Interviewer: The target is a DUF6894 domain-containing protein from Alphaproteobacteria: MPRYFFHVRDGQSLPDRTGKELPNISAAKQQAVHLAGGLLKADNGAFWSGEEWQMEVVDEAGLVLFTLDFLATESPAVRAGRSAGQG

The starting antibody Fv is: VH: QVQLQQSGAELVKPGASVKISCKASGVSLTRLYINWVKQRPGKGLEWIGQIYPGNGDTNYNGKFKGKATLTADKSSSTAYMQLSSLSSEDSAVYFCARYLTPRRGGIMDYWGQGTSVTVSS VL: DIQMTQTTSSLSASLGDRVTISCRASQDISVGLNWYQQKPDGTVKLLIYYEWRLYSGVPSRFSGSGSGTDYSLTISNLEQEDIATYFCQQFLNNQPTFGGGTKLEIK

Predicted complex (target, then binder):
């Protein structure tokens, strides 16, 4: 079975040095969604105070097969209010 | 290399307060979260809370609200935990640890050596 | 609160054995389980994070598995240095909780 590595990147590299054997890339995509969803859900809103979050999935040769990117953008009105109200 | 050095053992009386320090080296304190963990003799590990020294944000285990207060001094690269109104149940070893939030796995990858607090008459 | 239960509080095994330590969550914690080793001198180290991932410097004889509420740590080819207490830890809602620990001794 092919081995896939699931790296987390959010301003700091968090490499997956172990990887997981999965039958094909479709299975790797399902695993990636499962992992990303679990980590982001577990973060319980701390995500909004952090950087953009990415999961990069590579094969044993180091070839990037796909990425999952999670981006949250506040409107300028919300950002302005937060900065003005910071005290 | 990240290192967390904690202050020495404390022997204190019931009703008093104690303040434990955790000094970080090898990394900027303002770019990491610090967790605090309690371990009573013969008991497991119990998460107390966390602080992000960069902005002073804290998150506590509800069980320790009012008991523990987490602070940090960026200029000395030191995080602090104050325990108030001490009783025998507060006798334990207390650890600080670098924490990566759940989006990074929710891990404590570098631990201090622990600080023993003994509450006795 | 999510409670983590390690039913076996202590375990004896022989050098070279394969040992499995169990951890159960009071509710589905999705993917979020980590394992720590506490040596007799009190030193705590991360072993496995986020189900299967070995932390830097951890020997490959350690492995993690499980899903939902049931998780396990397996140590293959047990060595003397593996004498320690092992703790599981979940991290949902940014509210970490630990299991009660399993003390491993070599016969």
């Amino acid at each position: 079975m092919p081995r896939y590595f699931f790296h987390v990147r959010d301003g700091q590299s968090l490499p997956d040095r172990t990887g997981k054997e999965l039958p094909n890339i479709s299975a790797a995509k399902q695993q990636a969604v499962h992992l990303a969803g679990g980590l982001l859900k577990a973060d319980n809103g701390a995500f909004w105070s952090g950087e953009e979050w990415q999961m990069e999935v590579v094969d044993e040769a180091g070839l990037v097969l796909f990425t999952l990117d999670f981006l949250a953008t506040e409107s300028p009105a919300v950002r302005a209010g937060r900065s003005a109200g910071q005290g | 290399q990240v290192q967390l050095q904690q202050s020495g053992a404390e022997l204190v009386k019931p009703g008093a307060s104690v303040k434990i320090s955790c000094k970080a080296s090898g990394v900027s304190l303002t770019r990491l979260y610090i967790n605090w963990v309690k371990q009573r003799p013969g008991k497991g590990l119990e998460w107390i809370g966390q602080i992000y020294p960069g902005n002073g944000d804290t998150n506590y285990n509800g069980k320790f609200k009012g008991k523990a207060t987490l602070t940090a001094d960026k200029s000395s690269s030191t995080a602090y935990m104050q325990l108030s109104s001490l009783s025998s149940e507060d006798s334990a070893v207390y650890f600080c640890a670098r924490y990566l939030t759940p989006r990074r796995g929710g891990i404590m990858d570098y631990w201090g050596q622990g600080t023993s607090v003994t509450v006795s008459s | 609160d999510i409670q983590m239960t390690q039913t076996t509080s202590s375990l004896s095994a022989s050098l070279g054995d394969r040992v499995t330590i169990s951890c159960r969550a009071s509710q589905d914690i999705s993917v979020g389980l980590n394992w720590y080793q506490q040596k007799p001198d009190g030193t705590v180290k991360l072993l496995i994070y986020y189900e299967w991932r070995l932390y830097s410097g951890v020997p490959s004889r350690f492995s993690g598995s499980g899903s939902g509420t049931d998780y396990s740590l397996t140590i293959s080819n047990l060595e003397q240095e593996d004498i320690a207490t092992y703790f599981c830890q979940q991290f949902l809602n940014n509210q970490p909780t630990f299991g009660g620990g399993t003390k491993l001794e070599i016969k």

Designer: Every structure and binding outcome here is predicted, not measured.

Interviewer: With each chain numbered sequentially, what does H:R104H + H:I107R + L:R53F do?

Designer: H:Arg104 salt-bridges target Asp10 and hydrogen-bonds to Gln12; unprefixed residues are always the target's. L:Arg53 pairs with Asp16, and H:Ile107 has no steady partner. The variant ranks higher and becomes the running best. H:His104 hydrogen-bonds to Asp10, H:Arg107 grazes Gln12 and Leu14, and L:Phe53 covers Phe6, Val8, Pro15, Asp16 and Leu35. Burying that largely nonpolar patch may outweigh the lost salt bridges, though no substitution is isolated.

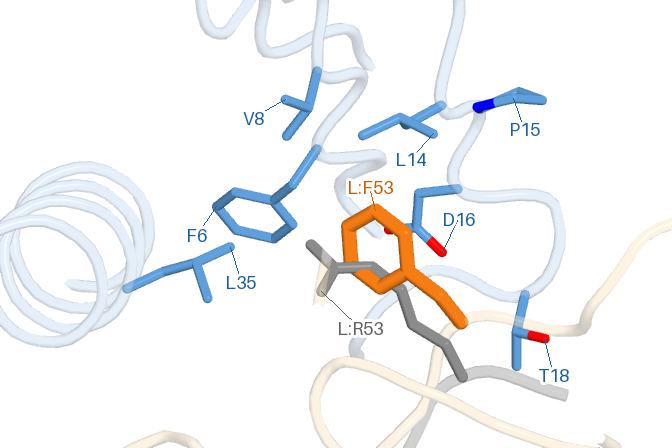
L:R53F near Phe6, Val8 and Asp16, with the old side chain gray, the new one orange and target residues blue. Throughout, dashed lines are the polar contacts of just the one model drawn; the discussion ignores those that don't recur across predictions.

Interviewer: What about L:S30T in CDR-L1?

Designer: L:Ser30 makes a backbone hydrogen bond to His34. The substitution is predicted to be neutral and is not kept. Threonine only brushes His34 and Gly38, so its extra methyl seems to find little to bury.

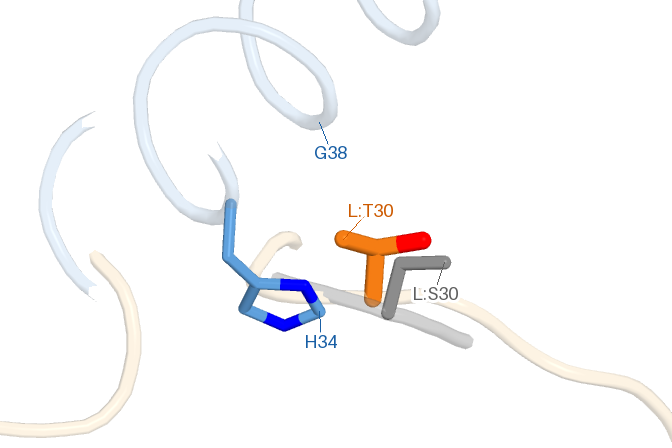
L:S30T beside His34 and Gly38.

Interviewer: And H:Y33D + L:W52R + L:F53L?

Designer: H:Tyr33 has no consistent contact. In CDR-L2, L:Trp52 lies against Phe6, Asp16, Lys20 and Gln31, beside L:Phe53 on its patch. Predicted binding is much weaker, so the running best stands. No reliable pose emerges, but losing two adjacent aromatic rings plausibly dismantles this loop's packing.

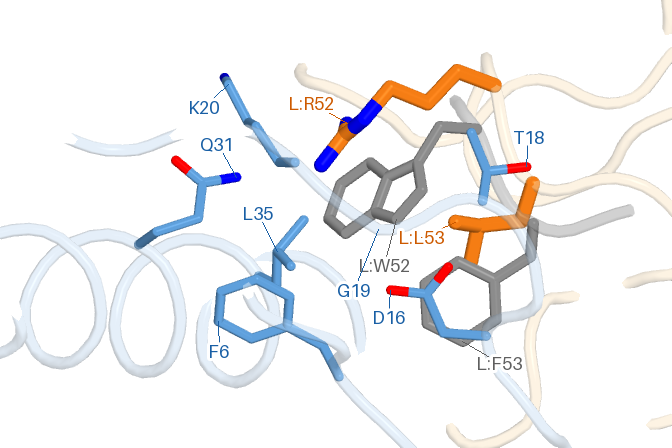
L:W52R + L:F53L with Phe6, Asp16, Lys20 and Leu35.

Interviewer: How does H:R103F fare in CDR-H3?

Designer: H:Arg103 salt-bridges Asp10, rests on Asp43 and Phe47, and hydrogen-bonds with Glu51 and Trp53. The substitution is predicted to improve binding and is carried forward. Phenylalanine nestles among Leu39, Leu40, Asp43, Phe47, Trp53 and Phe70, while H:Arg107 takes over the Asp10 salt bridge. The ring probably suits this mostly hydrophobic pocket, and the acid still has a partner.

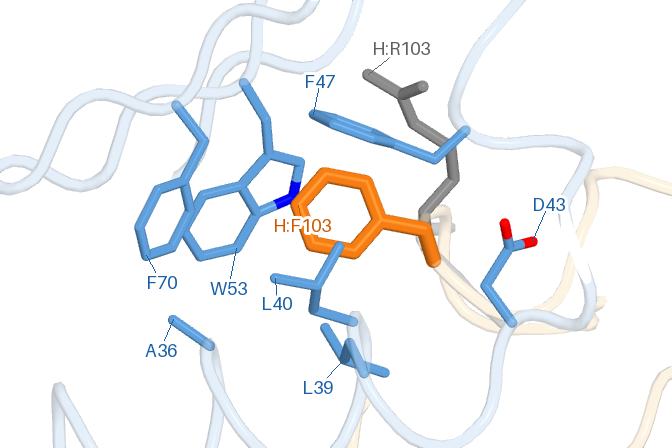
H:R103F among Leu39, Phe47, Trp53 and Phe70.

Interviewer: What happens with L:Y49R + L:Y50R + L:F91A?

Designer: L:Tyr49 touches Leu14; L:Tyr50 contacts Val8, Leu35 and Leu39 and hydrogen-bonds to Trp53; L:Phe91 meets Leu39 and Ala42. The variant ranks far lower and is dropped. Its placement is uncertain, but two charges and a small alanine are likely poor replacements for rings on a nonpolar surface.

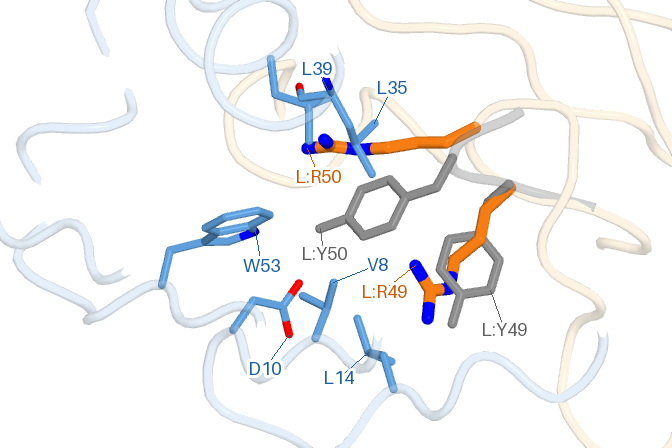
L:Y49R + L:Y50R laid onto the earlier pose, near Val8, Leu14, Leu35 and Leu39.

Interviewer: And L:S30G?

Designer: L:Ser30 now only grazes His34. Predicted binding is about the same, and the running best stays. Glycine grazes it too, suggesting that this side chain matters little.

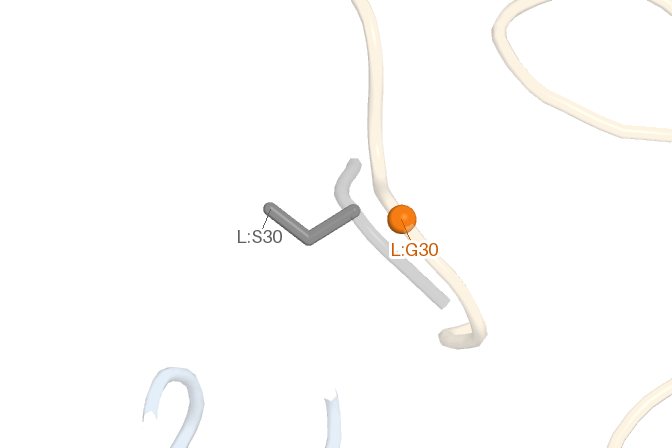
L:S30G, with no target residue close enough to draw.

Interviewer: What of H:R107K + L:V31W + L:N93V?

Designer: H:Arg107 pairs with Asp10 and leans on Leu14, L:Val31 sits against Gly38 and Leu39, and L:Asn93 shares a backbone hydrogen bond with Ala42. The combination is predicted to be strongly deleterious and is set aside. Lysine lacks the salt bridge, tryptophan lies on His34 instead, and L:Val93 has no steady contact. The bulky ring may not fit against the helix at Gly38, but any of these changes could contribute.

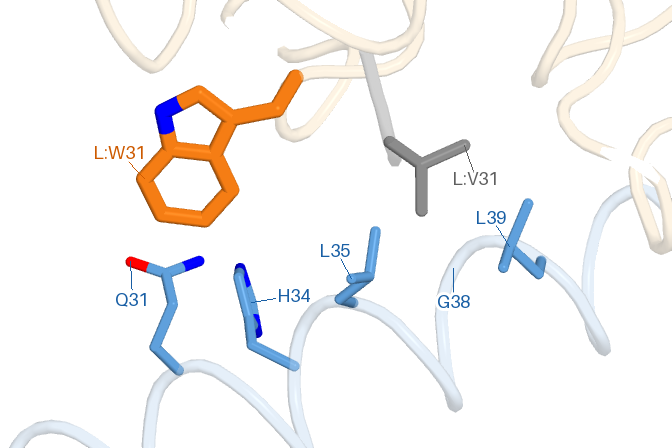
L:V31W near His34, Gly38 and Leu39.

Interviewer: How about H:R98E + H:F103N + L:F53N?

Designer: H:Arg98 skims Gln12, while the phenylalanines occupy the Phe47 pocket and the Phe6 patch. This variant is predicted to impair binding severely and is not kept. It has no dependable pose; small, polar asparagines presumably cannot replace the nonpolar surface of the two rings.

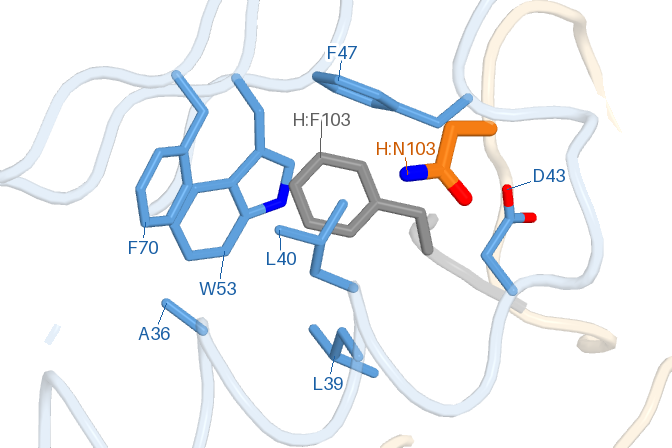
H:F103N laid onto the earlier pose, among Leu39, Phe47 and Trp53.

Interviewer: And H:F103R + L:F53Q + L:N94G?

Designer: The same two rings are replaced, along with L:Asn94, which lightly touches Ala42 and Asn44. The variant ranks far lower, leaving the running best in place. Arginine lies against Asp10, Phe47 and Trp53, glutamine keeps only Asp16, and glycine has no steady contact. H:Arg107 also loses its salt bridge. Reduced hydrophobic packing at both sites is a likely contributor.

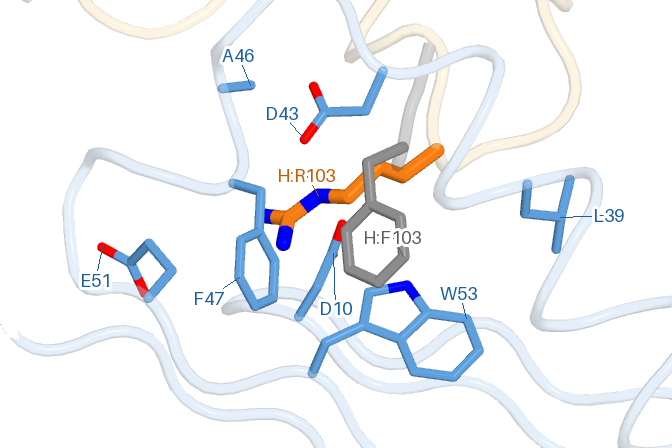
H:F103R with Asp10, Phe47 and Trp53.

Interviewer: What does H:F103R + H:R107L + L:F53M give?

Designer: It removes those rings from their pocket and patch, and H:Arg107 from Asp10 and Leu14. The result is predicted to be neutral, so the running best is unchanged. Here H:Arg103 salt-bridges Asp43 and Glu51 while touching Phe47 and Trp53; leucine retains Leu14, and methionine meets only Asp16. The new salt bridges, with added hydrogen bonds to Pro15 and Thr18, may offset the lost packing.

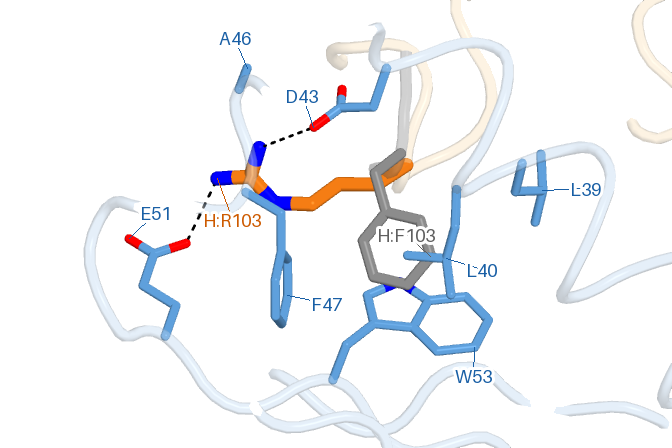
H:F103R with Asp43, Phe47, Glu51 and Trp53.

Interviewer: And L:F53P + L:S56Q + L:L92E?

Designer: L:Phe53 covers its patch, L:Ser56 brushes Arg17, and L:Leu92 rests on Ala42. Predicted binding is far weaker, and the variant is discarded. Glutamate gains a salt bridge to Lys41, but glutamine has no steady partner and proline scarcely reaches Asp16 and Thr18. Proline leaves the patch uncovered and may also distort the loop.

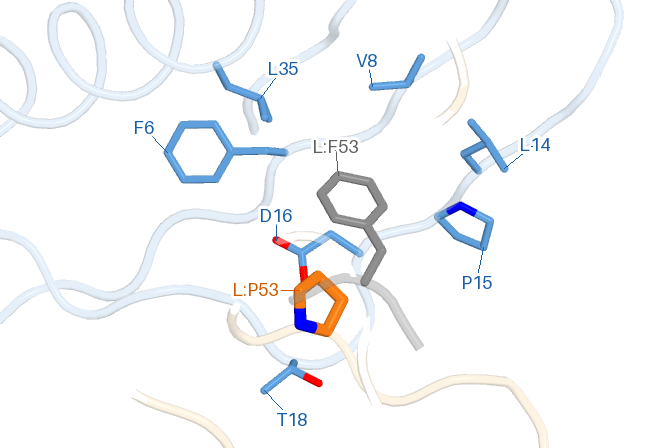
L:F53P near Phe6, Val8, Asp16 and Thr18.

Interviewer: What about L:Y49R alone?

Designer: This framework tyrosine lies against Leu14. The substitution is predicted to be highly deleterious and is not adopted. Arginine finds no stable contact, H:Arg107 loses Leu14, and L:Tyr50 loses Val8 and Trp53. The tyrosine thus appears to support its neighbours' contacts as well as its own.

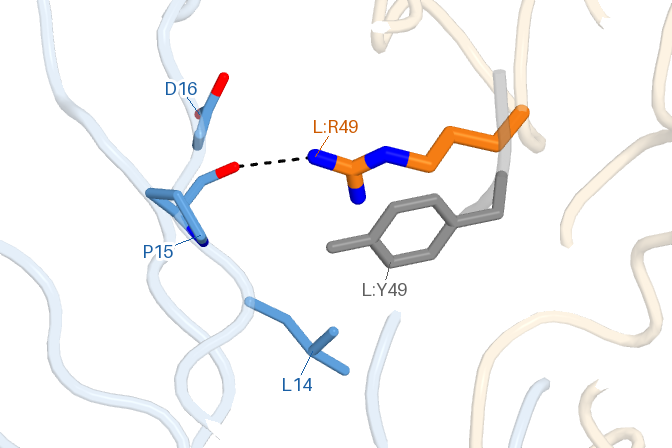
L:Y49R beside Leu14, Pro15 and Asp16.

Interviewer: How does H:T101S + L:S30G + L:G32L fare?

Designer: H:Thr101 touches Ala46, L:Ser30 grazes His34, and L:Gly32 has no steady contact. The variant is predicted to be beneficial and becomes the running best. H:Ser101 hydrogen-bonds to the side chain and backbone of Asp10, L:Leu32 settles against Gly38, and L:Gly30 sits free. The pose shifts: H:Arg31 gains a salt bridge to Glu51, while H:Phe103 leaves Leu40. Since L:S30G alone is neutral, the other substitutions probably drive the gain, though their shares cannot be separated.

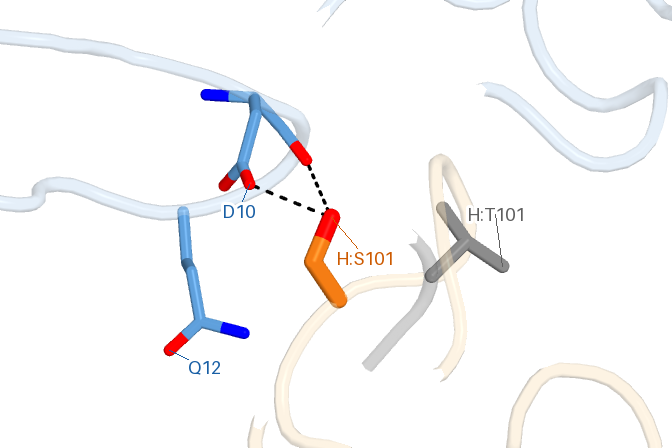
H:T101S near Asp10 and Gln12, with the old binder laid onto the new pose.

Interviewer: And L:E51D?

Designer: L:Glu51 salt-bridges Lys20. The variant ranks about level and is not retained. Aspartate makes the same bridge, presumably because the flexible lysine accommodates a shorter acid.

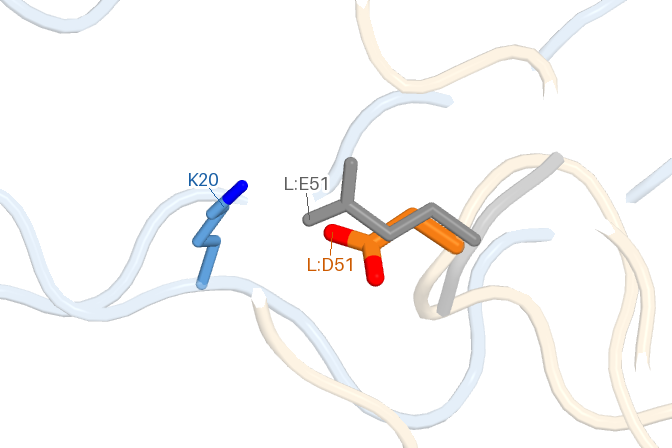
L:E51D beside Lys20.

Interviewer: What happens with H:P102T + H:F103Y + L:F53V?

Designer: H:Pro102 touches Glu51, H:Phe103 now lies against Asp10, Ala46, Glu51, Glu52 and Trp53, and L:Phe53 still covers its patch. Predicted binding is much weaker, so the running best holds. With no trustworthy pose, contacts cannot explain the drop; a looser loop, the added hydroxyl or valine's shorter reach could each matter.

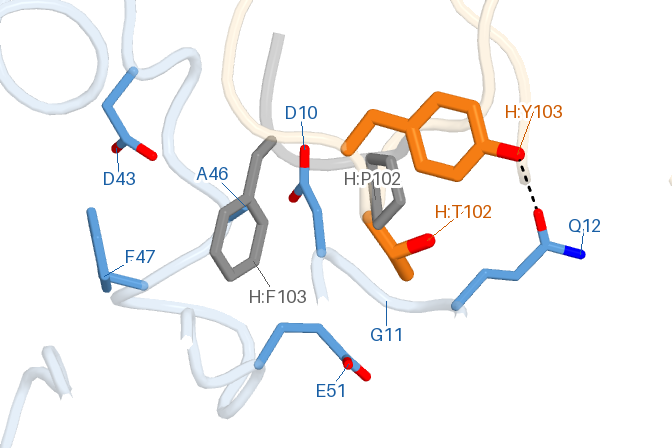
H:P102T + H:F103Y near Asp10, Ala46 and Glu51.

Interviewer: Which design is best overall?

Designer: The one carrying H:T101S + H:R103F + H:R104H + H:I107R + L:S30G + L:G32L + L:R53F. It ranks far higher than the start, with a moderately confident predicted interface: VH: QVQLQQSGAELVKPGASVKISCKASGVSLTRLYINWVKQRPGKGLEWIGQIYPGNGDTNYNGKFKGKATLTADKSSSTAYMQLSSLSSEDSAVYFCARYLSPFHGGRMDYWGQGTSVTVSS VL: DIQMTQTTSSLSASLGDRVTISCRASQDIGVLLNWYQQKPDGTVKLLIYYEWFLYSGVPSRFSGSGSGTDYSLTISNLEQEDIATYFCQQFLNNQPTFGGGTKLEIK

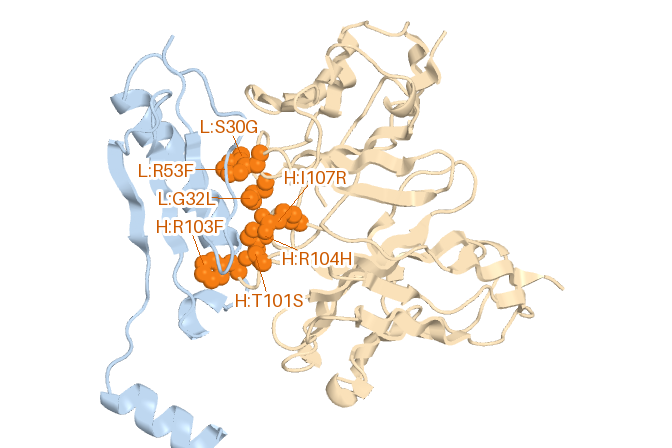
The final complex, with the target pale blue, the binder pale orange and side chains that differ from the start as orange spheres.

Interviewer: What does this target want from a binder?

Designer: The predictions favor aromatic rings in and beside CDR-L2: L:Tyr49 on Leu14, L:Tyr50 on Leu35 and Leu39, and L:Trp52 and L:Phe53 around Phe6. The evidence is cleanest for L:Tyr49, since the others change only in combinations. Next to them, either acid at L:51 can pair with Lys20.

In CDR-H3, they favor phenylalanine at H:103 near Trp53 and a polar partner for Asp10, ultimately H:Ser101. Arginine at H:103 ranks level in one combination, with H:Leu107 and L:Met53, so the two phenylalanines are not the only solution. Aliphatic L:Val31 and L:Leu32 suit the helix around Leu35 and Gly38, while L:30 tolerates several small residues.

They disfavor arginine at L:49, and combinations that put charges in place of the light-chain rings, bulk at L:31, or shorter or polar side chains in place of L:Phe53.